A binder for this site has to satisfy two kinds of surface at once. One is a β-strand whose nonpolar side chains favor greasy partners and whose backbone can pair with another strand. The other is a set of surrounding loops rich in lysine, with histidine, asparagine and glutamine nearby, where charge and hydrogen bonding matter. Which binder positions should be greasy, which polar, and how large can each side chain be?

The target is a dirigent protein from Pinidae, and the sequence shown may be one domain of it. Dirigent proteins are known for steering the stereochemistry of phenoxy radical coupling in plants. The binder is a 63-residue minibinder. Nothing here is measured: the structures are computed, and each verdict on binding is also a calculation, drawn from how a structure prediction model rated the interface.

Target sequence: MAAQKSINLSPLAVIVLLMAGTHLHHHAVGMEMKKTQIEFYMHDVVKALKNATTAVKVTDGPPGFGMIRVIDDSLTEGPQHNSKELGRARGMYVQDSLSGVNLLLVFTVIFQAGEHNGSTLSLQGQDDTNDKQREVSIVGGTGHFRHATGHAILETQLTMGANVILRFNVTVLH

Starting binder sequence: LKIDDVKIEVFIDDDGNEIYRFYHDGRSAELRIDPGGHSYFDAENDEDVELFKDIALEVIDER

Predicted complex (target, then binder):
């Protein structure tokens, strides 16, 4: 068919094309991501007085390149020890830089209380402990956070010898 | 233990650190905030760390 400058489209065909375009646009928009902001404090306890440690070194020798700790760290609403527990961070961290202060973080945030109870987020990224703020990726989730992406900003709230309290600000798209 | 129950000394040391010293019933602990903003909390023993750590956290939150 030869191309026509004024293409002979009926008014109905124009309406169908506009509706199809609107339907495709609404379909794409209808898949919009929900954005959720979550704050919690993670308590990494390498040396414990009254409670068992929450982080155990599974590699031989002193801390340094190649050190691995397995963690089951408490997550709380506030930084204080009597703050409401929201869940656990379970996984590991690895000292994986030759130049000294980076940790690869690989763990699952498991919510056990609060509005996200029963859901999880999977986190992975590099923690350069020289930085005030560090960023890691949200690489997935379960339950309410199925298909999650996003990021977490973490700061060391307090260092107490080998123990730390970390503040997390998590942005989840799901 | 509450922050109102504790004597707190505050000063800047020679290296530019903000120093908070906490005292209660002959026990003490120290919060040091370095010029980079990193916070370190320490005491003579683990019992004193536990006694004062929530007060140190409250000080950090109020800054």
């Amino acid at each position: 068919m030869a191309a026509q400058k004024s293409i002979n489209l009926s008014p109905l065909a124009v309406i169908v094309l506009l509706m199809a375009g609107t339907h495709l646009h609404h379909h794409a928009v209808g898949m919009e991501m929900k954005k959720t902001q979550i704050e919690f404090y993670m308590h990494d306890v390498v040396k414990a007085l009254k409670n068992a440690t929450t982080a155990v070194k599974v590699t031989d020798g002193p801390p340094g390149f190649g050190m691995i700790r397995v963690i089951d760290d408490s997550l709380t609403e506030g930084p204080q020890h009597n703050s409401k527990e929201l869940g656990r961070a379970r996984g590991m961290y690895v000292q994986d830089s030759l130049s000294g202060v980076n940790l690869l973080l690989v763990f699952t945030v498991i919510f056990q209380a609060g509005e996200h109870n029963g859901s999880t987020l999977s986190l992975q990224g590099q923690d350069d402990t020289n930085d005030k703020q560090r960023e890691v990726s949200i690489v997935g989730g379960t339950g309410h956070f199925r298909h999650a992406t996003g990021h977490a900003i973490l700061e060391t709230q307090l260092t107490m010898g080998a123990n730390v309290i970390l503040r997390f600000n998590v942005t989840v798209l799901h | 233990l509450k922050i109102d129950d504790v004597k707190i000394e505050v000063f800047i040391d020679d290296d530019g650190n903000e120093i908070y010293r906490f005292y209660h019933d002959g026990r003490s602990a120290e919060l040091r905030i370095d010029p980079g903003g990193h916070s370190y909390f320490d005491a003579e023993n683990d019992e004193d760390v536990e006694l004062f750590k929530d007060i140190a956290l409250e000080v950090i939150d109020e800054r």

In the starting model, binder strand 4 lies along the target strand. S39 and F41 each pair with target T159 through backbone hydrogen bonds, Y40 rests on T159, and F41 covers L158 and M160. Binder helix 1 crosses the neighboring surface: D46 forms a salt bridge with target K47, E47 lies on L49, K53 touches H81 and M160, D54 meets Q80 and H81, and L57 covers P79, L158 and I165. This is the first working design.

The first candidate carries V49I+E50Q+D54W, all on helix 1. What happens to predicted binding?

Result: The combination is predicted to be deleterious, so the working design stays as it is. Before the change, V49 and E50 make only marginal contact with target M160 and L49, while D54 lies against Q80 and hydrogen-bonds to H81. The new complex is not modelled with confidence, so its contacts cannot be read. One possible cost is the replacement of a small, charged aspartate by a large aromatic ring, but the three mutations are not separated.

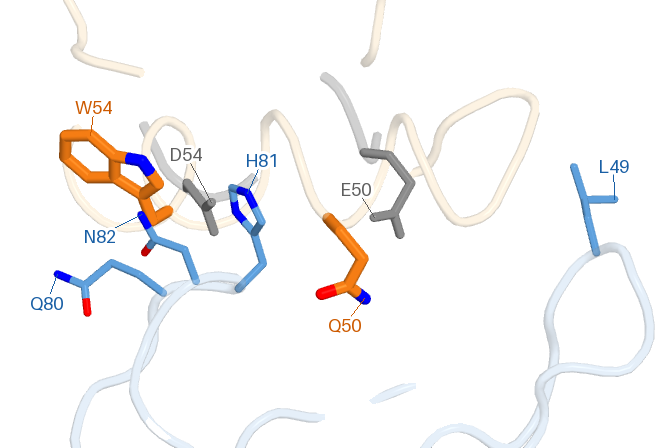
Close-up of D54W and E50Q, with the old side chains gray, the new ones orange, and target residues L49, Q80, H81 and N82 blue. Only one of the repeated predictions is pictured each time, with dashes for its possible hydrogen bonds; the description keeps to bonds found in a majority of the models.

The next candidate makes one mutation, V49A, on helix 1. Does trimming this side chain matter?

Result: V49A is predicted to be deleterious and is not kept. V49 only grazes target M160, and the model with A49 gives no reliable placement. Alanine offers less nonpolar surface than valine, which may contribute, though so slight a contact does not really explain the loss.

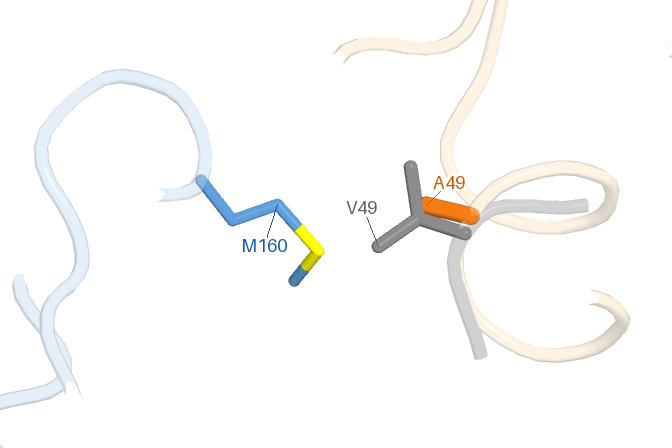
Close-up of V49A with target residue M160.

Now K53M is tested, in the middle of helix 1. What follows when lysine becomes methionine?

Result: This mutation is predicted to be beneficial, and M53 enters the working design. Both K53 and M53 lie against target H81 and M160, so the neighbors are the same and the chemistry differs. Methionine is uncharged and nonpolar, which probably suits M160 better than lysine does. Elsewhere, binder E50 now rests on target K50.

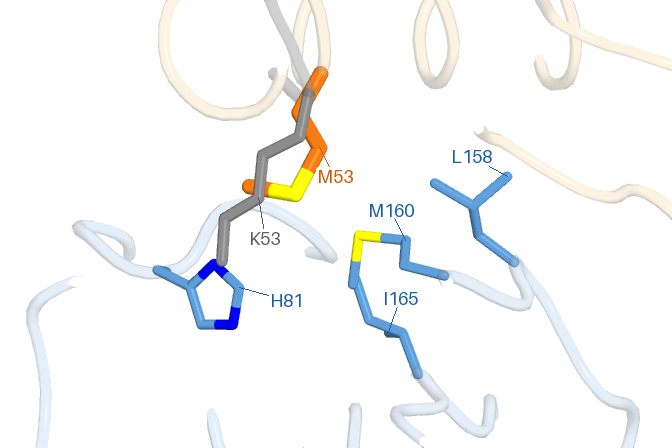
Close-up of K53M with target residues H81, L158, M160 and I165.

The following candidate combines L31I on strand 3 with H38K and Y40M on strand 4. How does the working design take all three?

Result: Together they are predicted to be strongly deleterious, and none is carried forward. L31 had touched target L158 only lightly, H38 had lain on N130 and hydrogen-bonded to its backbone, and Y40 had covered T159. No dependable pose emerges for the new version. Adding a positive charge at position 38, in a region that includes target K132, is a plausible liability, but blame cannot be assigned among the three.

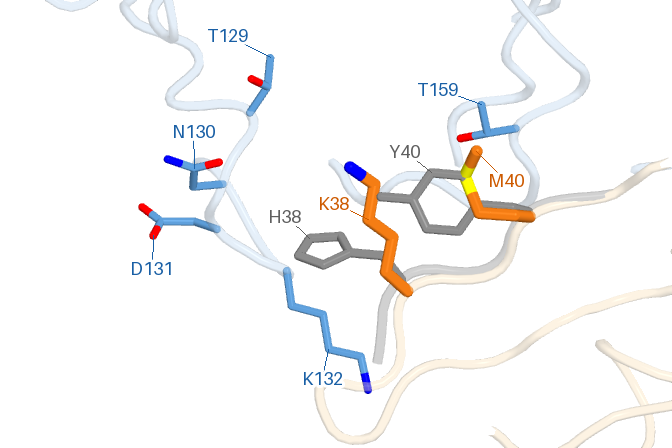
Close-up of H38K and Y40M with target residues T129, N130, D131, K132 and T159.

At position 41, on strand 4, F41I exchanges an aromatic side chain for a branched aliphatic one. Is that a gain or a loss?

Result: A gain, since F41I is predicted to be beneficial; I41 joins the working design. Isoleucine still covers target L158 and M160, and the backbone pairing with T159 persists. The D46 salt bridge to K47 is present in this model, and the E50 side chain hydrogen-bonds to the backbone of target K50, while M53 loses its contact with H81. The smaller, aliphatic side chain may simply fit better against leucine and methionine.

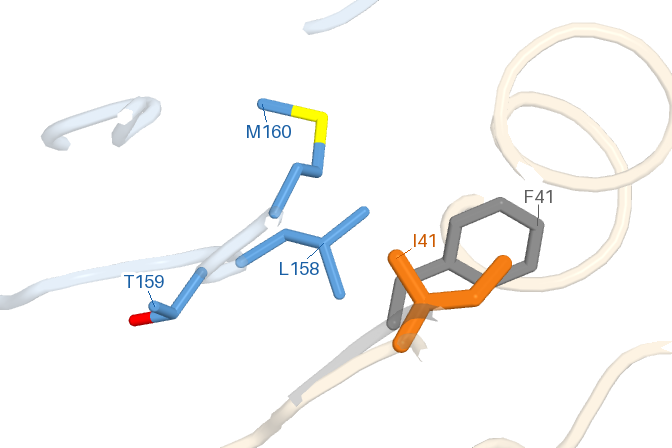
Close-up of F41I with target residues L158, T159 and M160.

S39A+V49A+E50L comes next, one mutation on strand 4 and two on helix 1. What is the combined effect?

Result: The trio is predicted to be beneficial, and all three mutations are kept. A39 preserves the backbone pairing with target T159, and A49 still touches M160. E50 had rested on L49 and K50 and hydrogen-bonded to the K50 backbone; L50 gives that up and covers L49 and M160 instead. Binder L57 also reaches Q80. A nonpolar leucine suits those two greasy neighbors, a likely part of the gain. V49A was unfavorable alone in an earlier background, so its effect appears to depend on context.

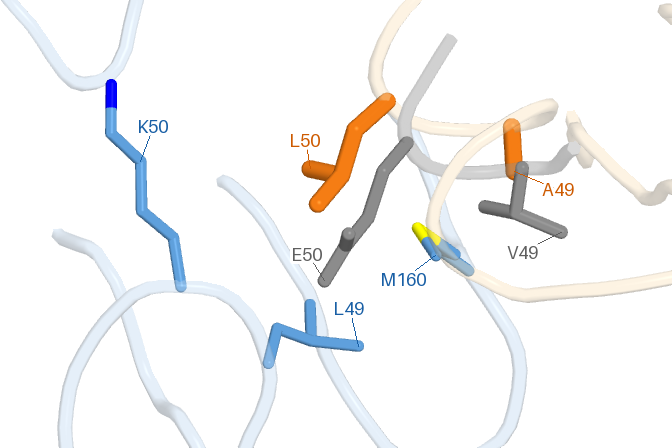
Close-up of E50L and V49A with target residues L49, K50 and M160.

Two strand 4 positions change in H38N+A39R. Does more polar chemistry here help?

Result: The pair is predicted to be neutral, and the working design is unchanged. N38 loses the hydrogen bond that H38 made to the backbone of target N130 and finds no steady partner. R39 keeps the backbone pairing with T159 and adds a salt bridge to E155, a side-chain hydrogen bond to the Q157 backbone and contact with L158. It also sits near K132, and that repulsion between like charges may offset some of the gain.

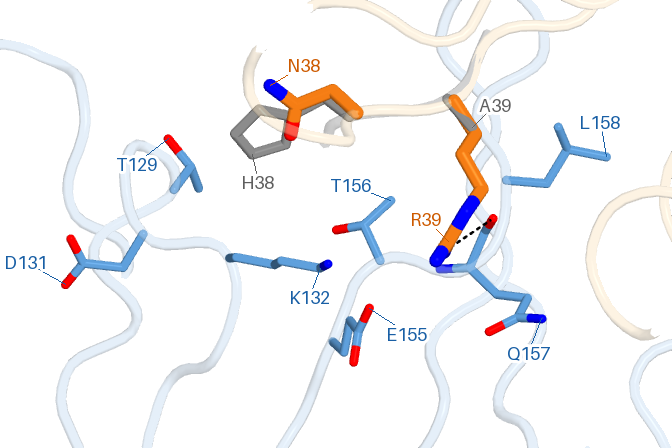
Close-up of A39R and H38N with target residues T129, D131, K132, E155, T156, Q157 and L158.

On helix 1, D54S removes a negative charge but leaves a small polar side chain. Does the charge matter?

Result: Little changes: D54S is predicted to be neutral and is not adopted. D54 lies against target Q80, whereas S54 meets the same residue through a backbone hydrogen bond. Both side chains are small and polar, which may be why the swap is tolerated in this background.

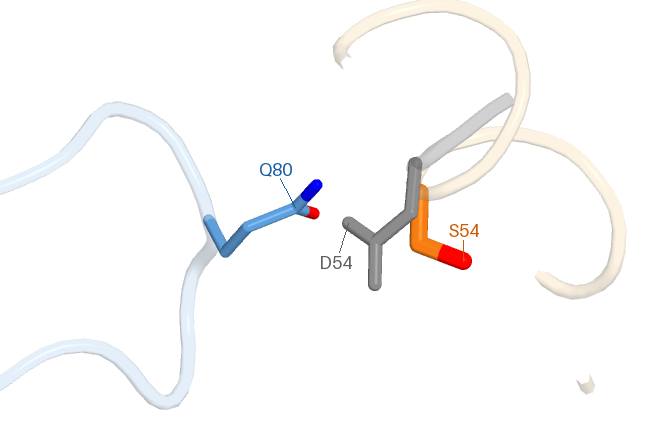
Close-up of D54S with target residue Q80.

Strand 4 is altered at two places by H38M+A43V. What do two more nonpolar side chains do?

Result: They are predicted to be beneficial as a pair, and both enter the working design. H38 gives up its hydrogen bond to the N130 backbone, and M38 lies against target K132 and T156 instead. A43 had no steady partner, while V43 reaches M160. On the helix, E47 and L50 now contact K50, and A49 contacts L49, although L50 leaves M160 and L57 leaves Q80. The added nonpolar surface is a reasonable explanation, but the two mutations are not separated.

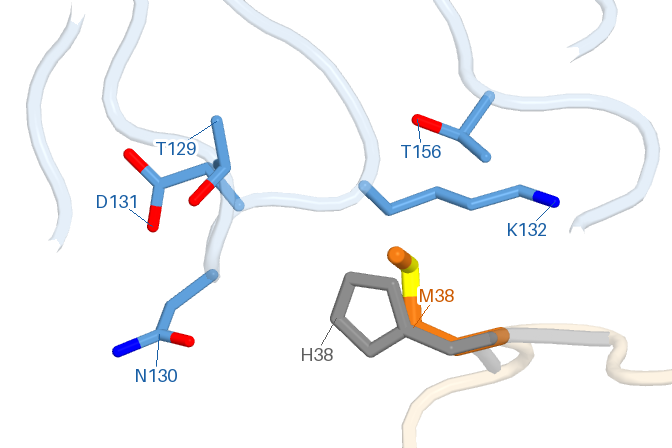
Close-up of H38M with target residues T129, N130, D131, K132 and T156.

G37E+L50I+L57F touches strand 4 once and helix 1 twice. Can the working design absorb it?

Result: It is predicted to be strongly deleterious, so all three mutations are dropped. E37 keeps the backbone hydrogen bond to target K132. I50 holds K50 and H81 but loses L49 and N51. F57 keeps P79 and L158 and adds Q157 and I165, yet V43 loses M160, E47 loses K50 and M53 loses I165. The larger phenylalanine may crowd its neighbors, so that its own extra contacts do not pay.

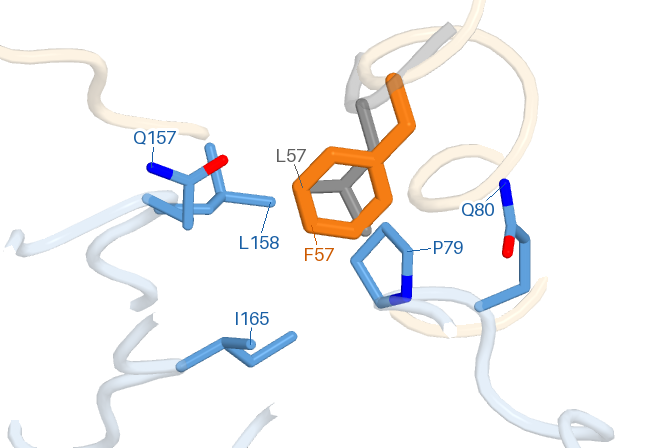
Close-up of L57F with target residues P79, Q80, Q157, L158 and I165.

I41F+M53K+D54N restores the starting residues at positions 41 and 53 and adds a helix mutation. How does this version compare?

Result: It is predicted to be strongly deleterious, and the working design stands. There, I41 covers target L158 and M160, M53 touches L158, M160 and I165, and the D54 side chain hydrogen-bonds to H81. The new complex has no trustworthy pose. Returning a charged lysine to a greasy patch is a likely penalty, though the other two mutations may share it.

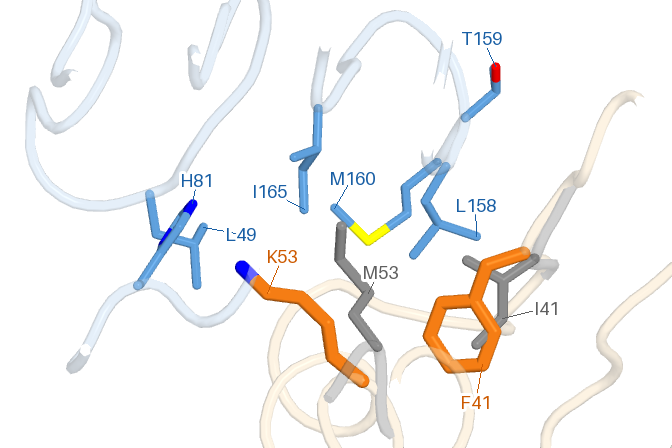
Close-up of I41F and M53K with target residues L49, H81, L158, T159, M160 and I165.

The mutations in G37A+L50I+I60V are modest in size, one on strand 4 and two on helix 1. Are they harmless?

Result: No, the set is predicted to be deleterious and is set aside. A37 retains the backbone hydrogen bond to target K132. I50 still covers L49, K50 and H81 but loses N51, the weak touch of I60 on L158 disappears with V60, and E47 leaves K50. These are small losses, and they explain the result only partly.

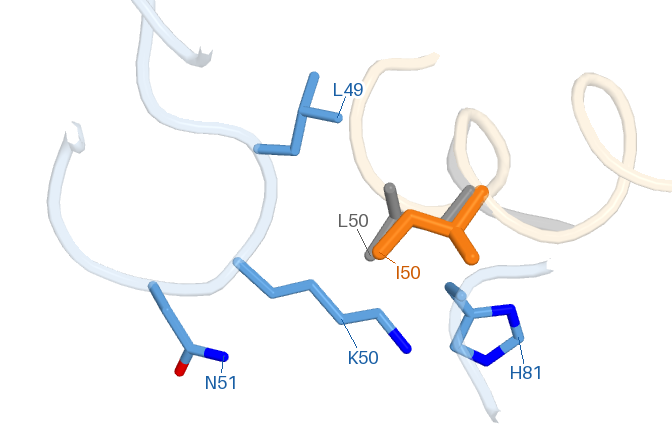
Close-up of L50I with target residues L49, K50, N51 and H81.

A39K+L50F+D54A places a lysine on strand 4 and changes two helix 1 residues. What is the outcome?

Result: This candidate is predicted to be deleterious, and nothing is carried forward. K39 keeps the backbone pairing with target T159, and F50 keeps all four partners of L50: L49, K50, N51 and H81. A54, however, loses the contacts with H81 and retains only a backbone hydrogen bond to Q80. G37 and M38 both lose K132, and E47 loses K50, while L57 gains Q80. Alanine has no polar side-chain group to replace aspartate's hydrogen bonds, a probable contributor.

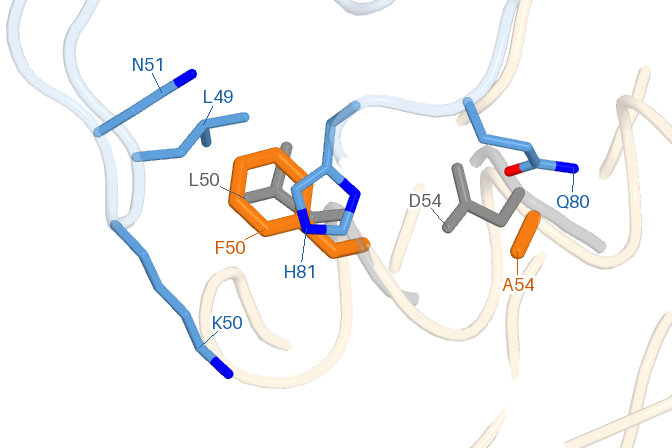
Close-up of L50F and D54A with target residues L49, K50, N51, Q80 and H81.

In G37D+I41A+L50T, two strand 4 residues and one helix 1 residue change. Does the interface hold?

Result: The trio is predicted to be strongly deleterious and is rejected. D37 keeps its backbone hydrogen bond to target K132, and A41 still touches L158 and M160 while pairing with T159. T50 is left with H81 alone. D46 loses its salt bridge to K47 and E47 its contact with K50, against one gain, L57 on I165. Alanine and threonine offer less nonpolar surface than the residues they replace, which fits the direction of the result.

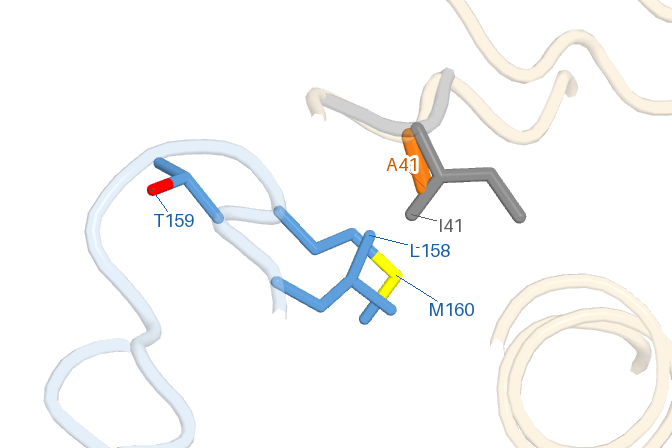
Close-up of I41A with target residues L158, T159 and M160.

I41Y+L50E+M53V changes the strand once and the helix twice. How well do the replacements serve?

Result: Poorly, by this calculation: the set is predicted to be strongly deleterious and is discarded. Y41 keeps the contacts of I41, but E50 holds only target K50, and V53 scarcely reaches L158 and M160 and misses I165. V43 and A49 both lose M160, and E47 loses K50, though L57 gains Q80 and I165. Valine is shorter than methionine, which may leave part of the greasy patch uncovered.

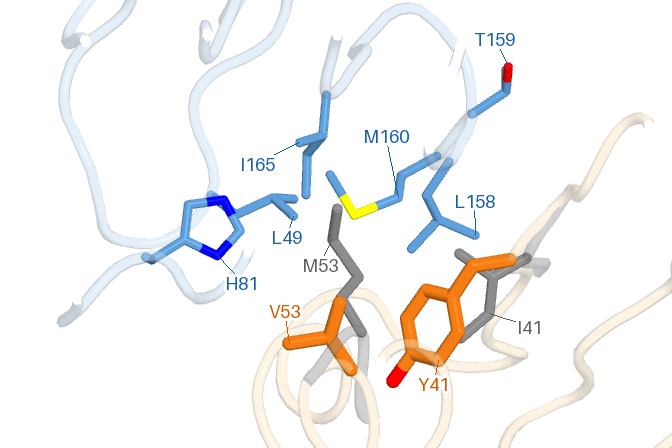
Close-up of I41Y and M53V with target residues L49, H81, L158, T159, M160 and I165.

G37Y stands alone, putting a large aromatic side chain on strand 4 where there was none. Does it find a use?

Result: Apparently not: G37Y is predicted to be neutral, and G37 stays. The backbone hydrogen bond to target K132 is the same before and after, and the tyrosine side chain gains no steady contact. A side chain that meets nothing would be expected to change little.

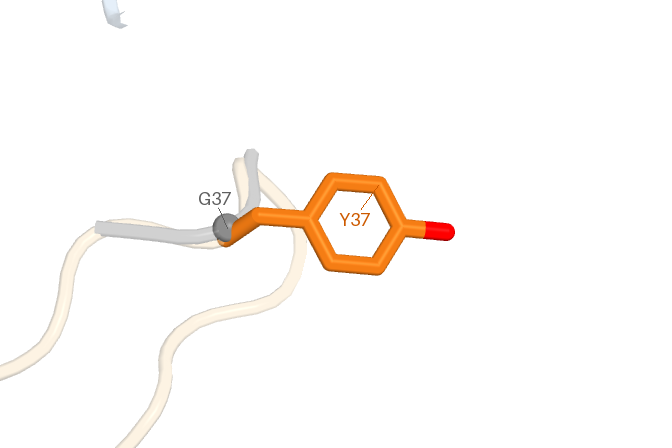
Close-up of G37Y, where no target residue is close enough to be drawn.

A39G+D54A+A56S makes three small changes, one on strand 4 and two on helix 1. Is small also safe?

Result: The combination is predicted to be strongly deleterious, and the working design is retained. In that design A39 pairs with target T159 through its backbone, D54 contacts Q80 and H81, and A56 rests on L158. The new complex has no confident arrangement to compare. Losing aspartate's polar group is one possible cause, but the mutations cannot be told apart.

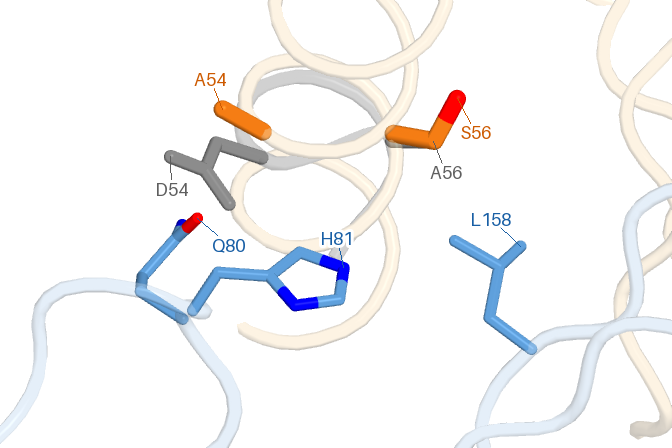
Close-up of D54A and A56S with target residues Q80, H81 and L158.

M53W tests a much larger nonpolar side chain at the middle of helix 1. Is bigger better?

Result: Here it is not; M53W is predicted to be strongly deleterious, and M53 remains. W53 lies against target H81, M160 and I165, and its side chain hydrogen-bonds to the backbone of P79, but contact with L158 is gone. Elsewhere D46 loses K47, E47 loses K50 and A49 loses M160. Tryptophan's bulk probably disturbs the fit around it, and since this is a single mutation, the predicted loss belongs to it.

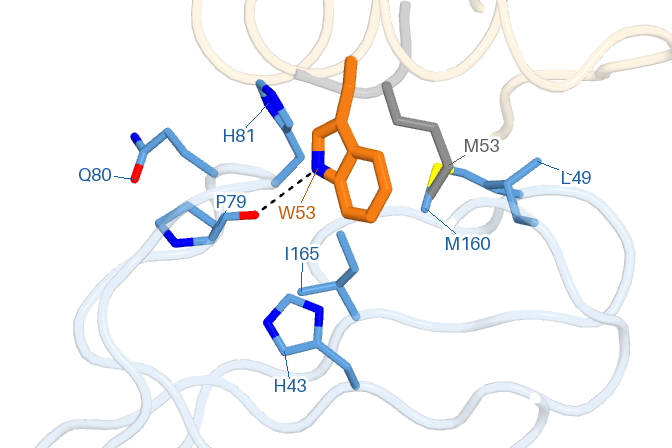
Close-up of M53W with target residues H43, L49, P79, Q80, H81, M160 and I165.

The best design overall is therefore the one carrying H38M+S39A+F41I+A43V+V49A+E50L+K53M, predicted to bind far better than the starting design. Whether it binds in reality is unknown.

Best binder sequence: LKIDDVKIEVFIDDDGNEIYRFYHDGRSAELRIDPGGMAYIDVENDEDALLFMDIALEVIDER

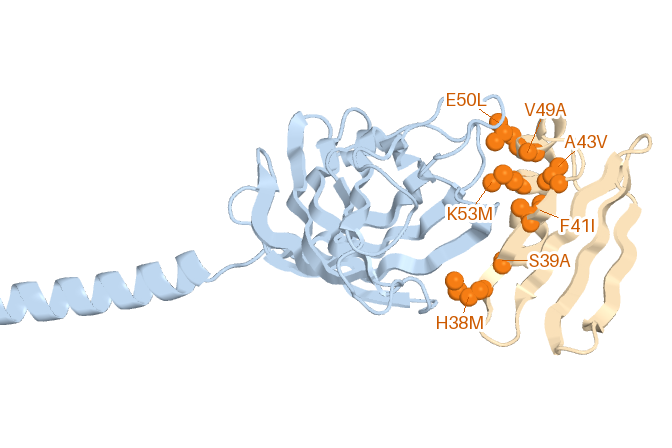
The whole final complex, with the target pale blue, the binder pale orange, and the side chains that differ from the start shown as orange spheres.

What the predictions favor for this target is a nonpolar core of well-judged size, framed by a few polar contacts. Position 53 has the clearest evidence: it wants a flexible, uncharged methionine over target L158, M160 and I165, with lysine less favorable and tryptophan too large. Position 41 favors isoleucine over phenylalanine against L158 and M160; alanine and tyrosine appear only in losing combinations, so their own effects are less certain. At position 50, leucine arrives in a successful trio, and isoleucine, phenylalanine, threonine and glutamate all occur in losing sets, which supports leucine without proving it.

On the strand, M38 and V43 add useful nonpolar contact as a pair. Positions 39 and 41 supply backbone pairing with T159, and a small alanine suffices at 39. Position 37 contributes through its backbone, so a larger side chain there brings no predicted benefit. On the helix, D46 suits K47, and a small polar residue seems preferable at position 54, near Q80 and H81: serine is neutral in an earlier background, while alanine, asparagine and tryptophan appear only in losing combinations. Alanine at 49 depends on its surroundings. The main things to avoid are a charge over the greasy patch, excess bulk in the middle of the helix, and the assumption that more contacts at one residue make up for those lost around it.